Engineer: A phenylalanine sits on a helix of our target, a hemerythrin from the Patescibacteria group, facing an 83-residue minibinder.

The target sequence: MTFFEWDQSYSVGIKIIDAQHKKLFKLIDDLYVATNNIHGGKAESIENIILDLAAYVEFHFGTEEKYFKEFKYDKTESHTEEHHFYERKIADFKNRYEKGEDVGEEMMLFLKQWLSEHIKIKDKEYSKCFSEHGLV

The starting binder: LHFRVDMSEAREIRGDPDLVLDFLIFNLFKFRAYMREARGGEPRDIKRELRNGLRRVLEQVKGNPEVLEKIRDVVQEILRDLQ

Computed backbone of the complex, before any changes:
Amino acid sequence: MTFFEWDQSYSVGIKIIDAQHKKLFKLIDDLYVATNNIHGGKAESIENIILDLAAYVEFHFGTEEKYFKEFKYDKTESHTEEHHFYERKIADFKNRYEKGEDVGEEMMLFLKQWLSEHIKIKDKEYSKCFSEHGLV
Amino acid sequence: LHFRVDMSEAREIRGDPDLVLDFLIFNLFKFRAYMREARGGEPRDIKRELRNGLRRVLEQVKGNPEVLEKIRDVVQEILRDLQ
């Protein structure tokens, strides 16, 4: 059973970006697996998954923001503000986890819902700009 | 806390230079994150895992100077951030 599964409705029409989104979905699904103890202690630790998520989000947003700059995307500022919000939320979850809070379920639900909406609304807005500059 | 390079993922991307580049760059970002964490195991263990995990993937691009140049740029960025 998959908690967060990528399907074609999430596509932004750009292969590299879609692949990165699929990886984010996988990492959030890993958090679900670890939080619910589905593999009976063989799942990767929640601590590892939070750190991997934070690193991948930074990498992925960095990829998009690099293209925003290169292509002079007109909504760069508002889009980057949403990236900062998501990164701050992940940092907050990480800090709360380090202090002993049980954040797994809250974190996986927040990350799934927010990312799903961000991709379908904000990321699809850049599809025309990116494709006109040669990204496919 | 245990740093790993996912070798099953590495096998899935073989033969696609764009995905190979993304995989390498992500693992450098992940390496940076783990080196910053006090709880990420021994520094020697993290460095050894990165080297061993990425060696086979790097062989796929050793003859591609454009990919190698982009990797070099990211490595320099990460080194500046770790200063």

Analyst: That is target F59. Binder helix 2 meets it with D22, I25, F26 and F29, then runs past target D52 and L51. All structures and binding effects here are computed, and would take experiments to confirm.

Engineer: Does changing the binder with D22→W and E37→F weaken binding?

Analyst: Yes, the prediction is far weaker. Binder W22 reaches target T63 but loses the aspartate's hydrogen bond to target Q20. Binder F37 trades a salt bridge with target K94 for contact with target E47. Both replace a polar partnership with bulk, and either could be responsible. The start remains the incumbent, our best so far.

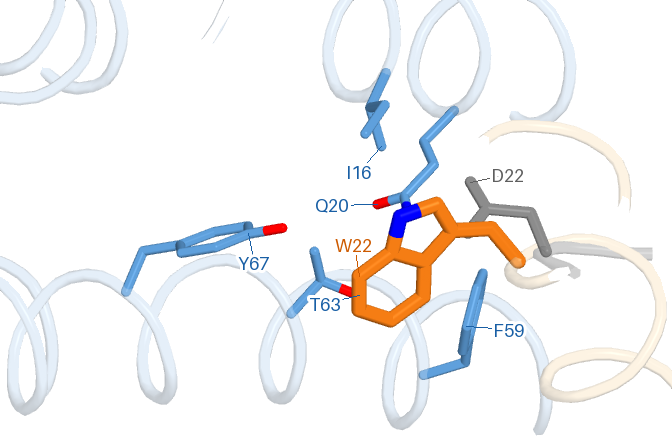
D22→W near target I16, Q20, F59 and T63, with the old side chain gray, the new one orange and target residues blue. In every panel, a dashed line is a polar contact in that particular model; the text goes by what most predictions agree on, which may be fewer bonds.

Engineer: Briefly: I25→M with R39→Y, and binding?

Analyst: No real predicted effect. Binder M25 rests on target F59 as isoleucine does, while position 39 exchanges a salt bridge to target E98 for packing against target L51. Neither change is kept.

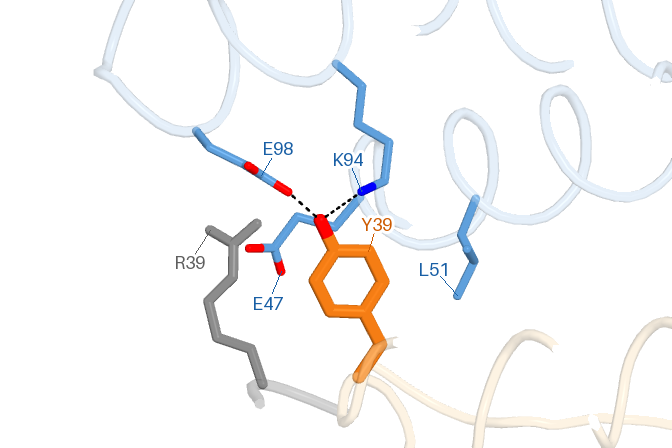
R39→Y beside target L51 and E98.

Engineer: Quick question: do F26→Y and F29→N make it bind better?

Analyst: No, it is predicted to bind worse. Binder Y26 keeps the ring's contacts and adds a hydrogen bond to target D52, but N29 only grazes target E58, where phenylalanine covers both E58 and F59. The binder shifts, losing hydrogen bonds to target N48 and Q20. The missing ring at 29 is a plausible cause.

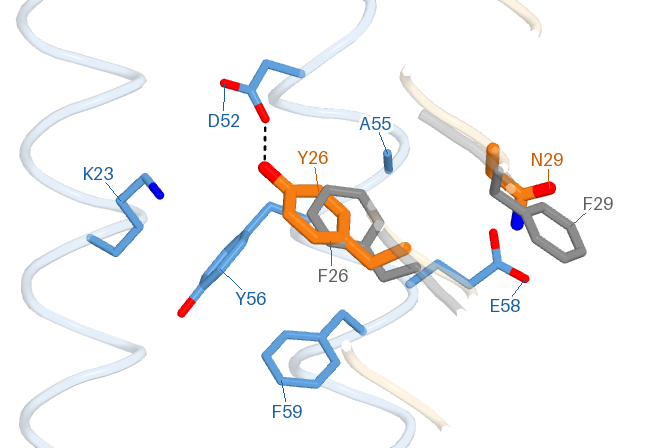
F26→Y and F29→N near target D52, E58 and F59, with the old binder laid onto the new pose.

Engineer: Does the variant with Y34→W and R39→M gain or lose affinity against the incumbent?

Analyst: It loses a great deal of predicted affinity. Binder W34 preserves the contact with target L51 and the hydrogen bond to target D52, and also reaches target N48, which loses its bond to the backbone of binder H2. Binder M39 gives up the salt bridge to target E98. Crowding by the larger ring may contribute.

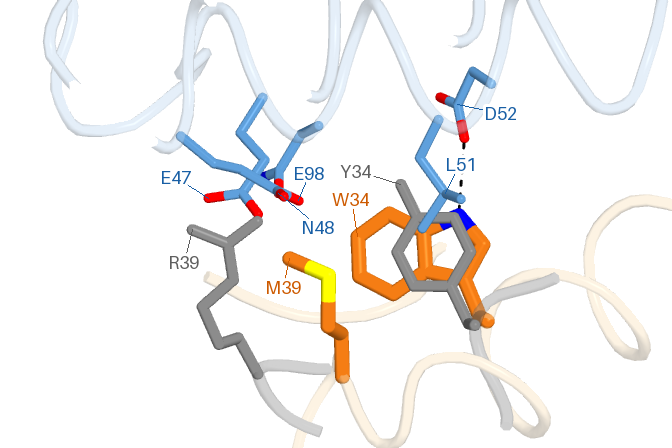
Y34→W and R39→M among target N48, L51, D52 and E98.

Engineer: What happens to binding if we go with F26→E and F29→K?

Analyst: It is expected to get much weaker, and the binder cannot be placed reliably. In the incumbent, these two rings cover target A55, Y56, E58 and F59. Charges are costly to bury, so they probably suit that largely nonpolar patch poorly.

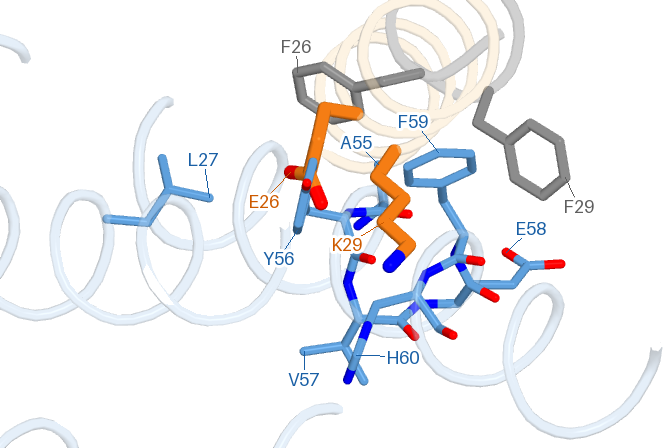
F26→E and F29→K laid onto the earlier design's pose, near target A55, Y56, E58 and F59.

Engineer: Do D22→W and Y34→F weaken binding?

Analyst: Yes, severely in the prediction, leaving no trustworthy arrangement to inspect. Phenylalanine lacks the hydroxyl that binder Y34 offers target D52, and tryptophan removes the carboxylate that bonds to target Q20. Both W22 variants fare badly, which casts suspicion on bulk there without isolating it.

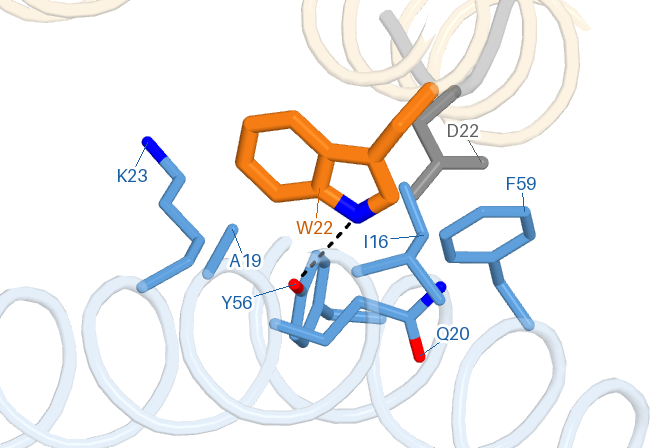
D22→W with target I16, Q20 and F59.

Engineer: Briefly: D22→T with F26→W, and binding?

Analyst: A large predicted improvement. Binder W26 spans target A55, Y56 and F59 as before and extends to target D52, which also gains a salt bridge from binder K30. Binder T22 packs against target Q20 and F59 without the old hydrogen bond. A broader ring beside a small, uncharged neighbor may fit this surface better, though the credit cannot be divided. This variant becomes the incumbent.

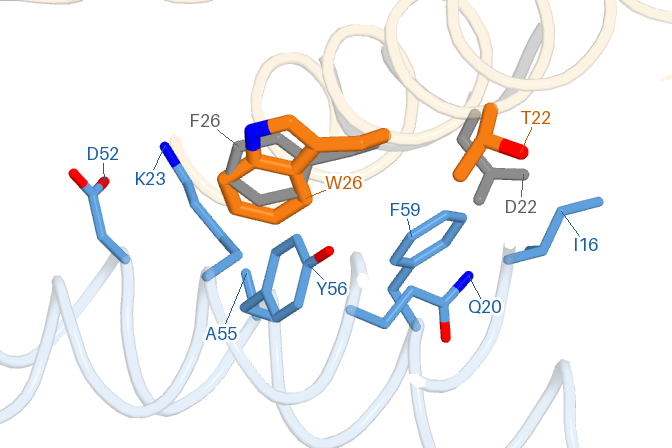
D22→T and F26→W facing target Q20, D52, A55, Y56 and F59.

Engineer: Do E9→Q and D18→W make it bind better?

Analyst: No, modelled binding is worse. Binder E9 and D18 form salt bridges with target K23 and K15, respectively, and both go. Binder Q9 bonds to the backbone of target A19, and W18 keeps the contact with target I16. Binder D6 and S8 pick up target K23, apparently without making up the loss.

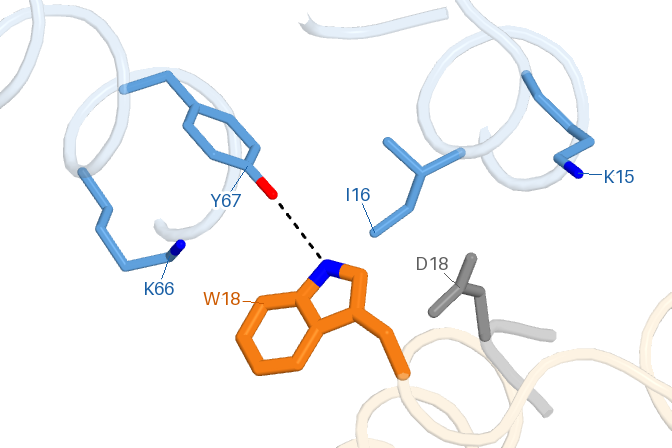
D18→W beside target K15 and I16.

Engineer: Explain whether the I25→K, Q60→E variant gains or loses affinity.

Analyst: It gains predicted affinity and becomes the incumbent. Binder K25 lies on target F59 as isoleucine does, presumably through its hydrocarbon stem. Binder position 60, on helix 3, has no lasting target contact either way, and binder K30 loses its salt bridge to target D52. The contacts do not explain this gain.

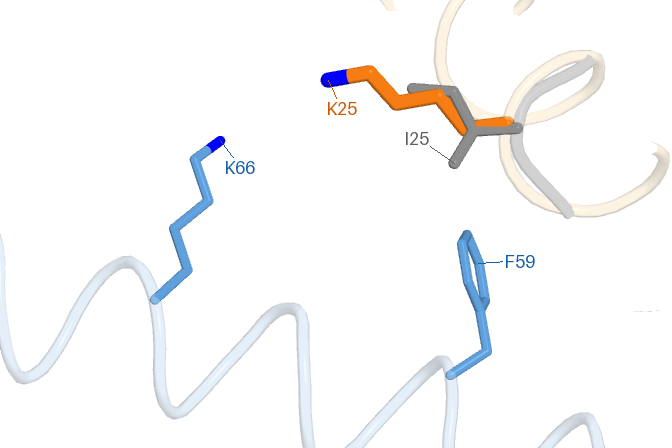
I25→K near target F59 and K66.

Engineer: What happens if we go with W26→F and G53→F?

Analyst: Computed binding gets weaker. Binder F26 still meets target A55, Y56 and F59, with a smaller ring, while binder position 53, on helix 3, stays out of the interface. That fits a preference for tryptophan at 26, although F53 could be disturbing the binder itself.

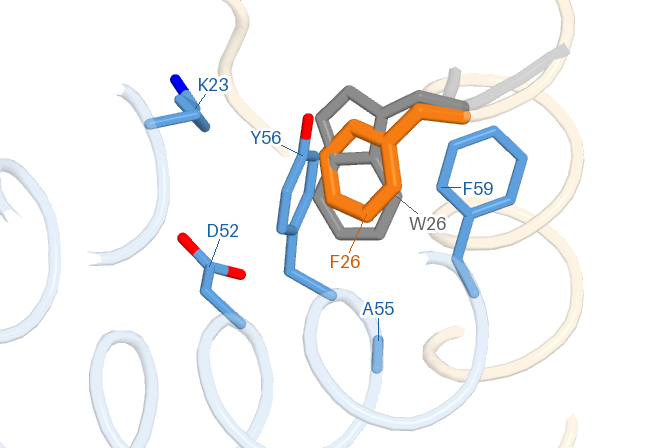
W26→F against target A55, Y56 and F59.

Engineer: Do K25→E and K30→Y weaken binding?

Analyst: No, predicted binding looks unaffected. Binder E25 still touches target F59 despite the reversed charge. Binder Y30 hydrogen bonds to target D52, which lysine only brushes, but binder L1 leaves target E47 and L51. Gains and losses may cancel, and the incumbent stays.

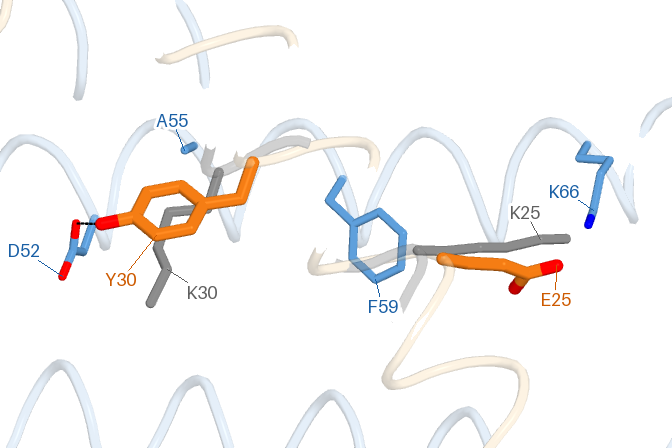
K25→E and K30→Y near target D52, F59 and K66.

Engineer: Briefly: E9→W with F29→M, and binding?

Analyst: They impair it heavily in the prediction. Binder W9 leans on target K23 but cannot form the salt bridge. Binder M29 retains target E58 and F59 while losing A55. A flexible chain may be a poor substitute for a flat ring, and the lost charge pair could matter too.

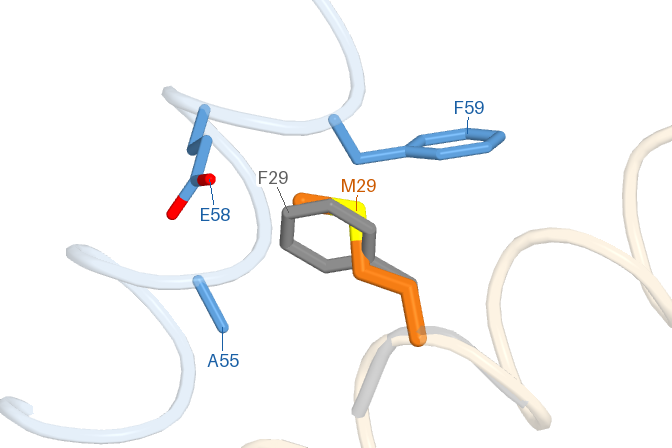
F29→M beside target A55, E58 and F59.

Engineer: Quick question: do R4→E and E37→R improve binding?

Analyst: No, it is expected to stay about the same. Binder position 4 loses its salt bridge to target E44. Binder R37 pairs with target E47 and E98 but sits near the positive K94, glutamate's former partner. With mixed charges on this part of the target, either sign seems to meet both attraction and repulsion. Neither change is kept.

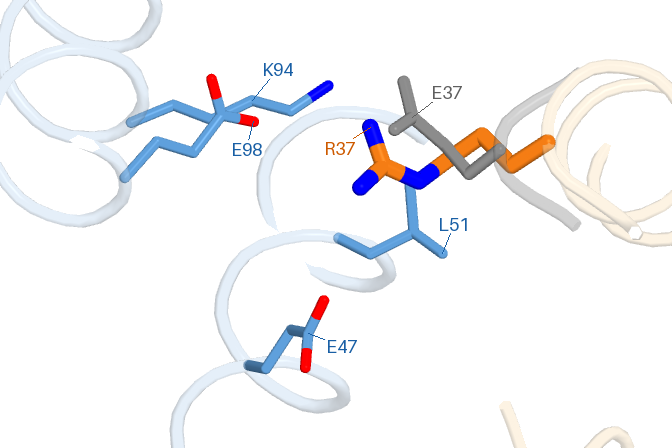
E37→R among target E47, L51, K94 and E98.

Engineer: Does the L1→T, H2→Y variant gain or lose affinity?

Analyst: Neither; computed affinity is conserved. Binder T1 drops leucine's contacts with target E47 and L51, while Y2 replaces a backbone hydrogen bond to target N48 with packing against target E44 and N48. This terminal loop appears tolerant, and the incumbent stands.

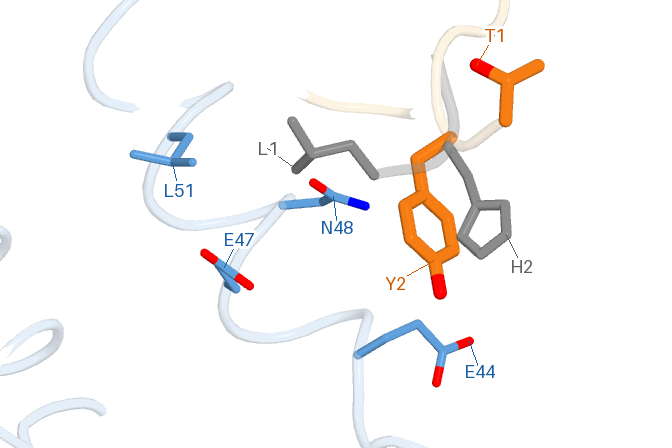
L1→T and H2→Y near target E44, E47, N48 and L51.

Engineer: What happens with E9→Q and L19→R?

Analyst: Predicted binding gets far weaker, with no dependable placement of the binder. In the incumbent, binder L19 lies against target K15 and I16, so arginine would bring a positive charge next to a lysine. Glutamine also removes the charge that pairs with target K23. The earlier Q9 variant still docks, which points tentatively to R19.

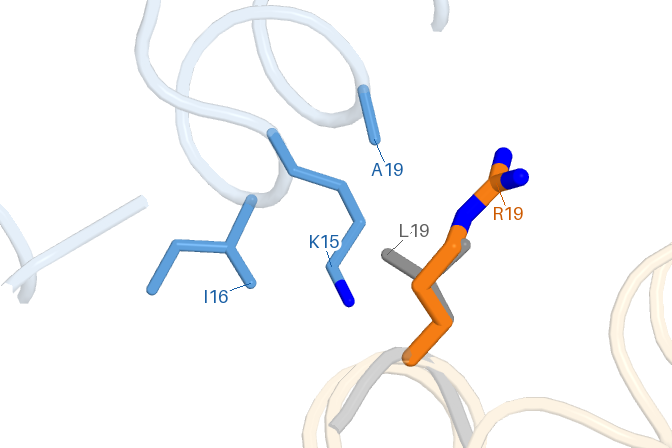
L19→R laid onto the earlier design's pose, near target K15, I16 and A19.

Engineer: Do L1→E and F29→E weaken binding?

Analyst: Yes, by a large predicted margin. Binder E1 lets go of target E47 and L51, and E29 keeps target F59 but loses A55 and E58. The binder shifts, and its backbone bond to target N48 disappears. Since position 1 tolerates threonine, the likelier cause is replacing a ring with an acid beside target E58.

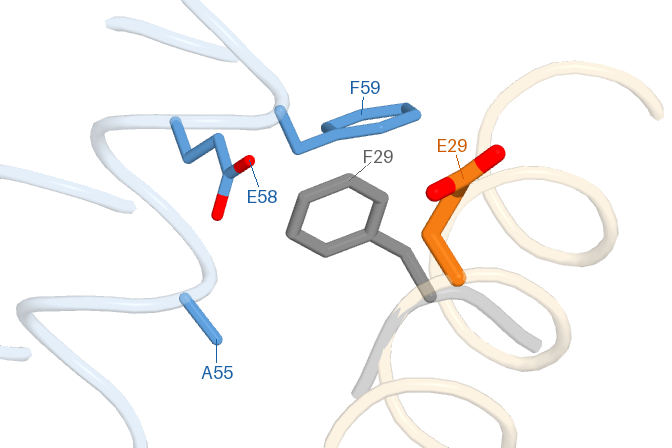
F29→E beside target A55, E58 and F59.

Engineer: Which design comes out best overall?

Analyst: The incumbent carrying D22→T, I25→K, F26→W and Q60→E. It is predicted to bind far better than the start, with a confidently modelled interface.

Its sequence: LHFRVDMSEAREIRGDPDLVLTFLKWNLFKFRAYMREARGGEPRDIKRELRNGLRRVLEEVKGNPEVLEKIRDVVQEILRDLQ

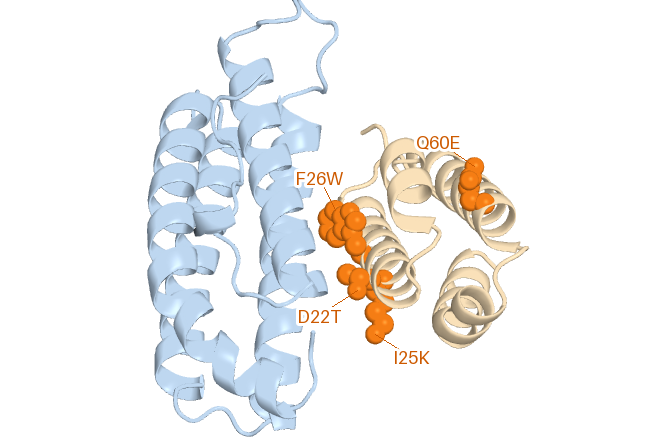
The whole final complex, with the target pale blue, the binder pale orange and side chains that differ from the start as orange spheres.

Engineer: So what does this target want from a binder?

Analyst: The changes come in pairs, so single-position preferences are inferences. The predictions favor a helix that lays aromatic rings across target A55, Y56 and F59, with tryptophan at binder position 26 and phenylalanine at 29. Beside them, they favor a small threonine at 22, leucine at 19 against target I16, and tyrosine at 34 to meet target L51 and D52. Acids at binder positions 9 and 18 appear worth keeping opposite target K23 and K15.

Binder position 25 accepts varied side chains that reach target F59, and positions 1, 2, 4, 30, 37 and 39 each tolerate at least one replacement. The predictions argue against tryptophan at 22, a positive charge at 19, an acid at 26, and giving up the ring at 29.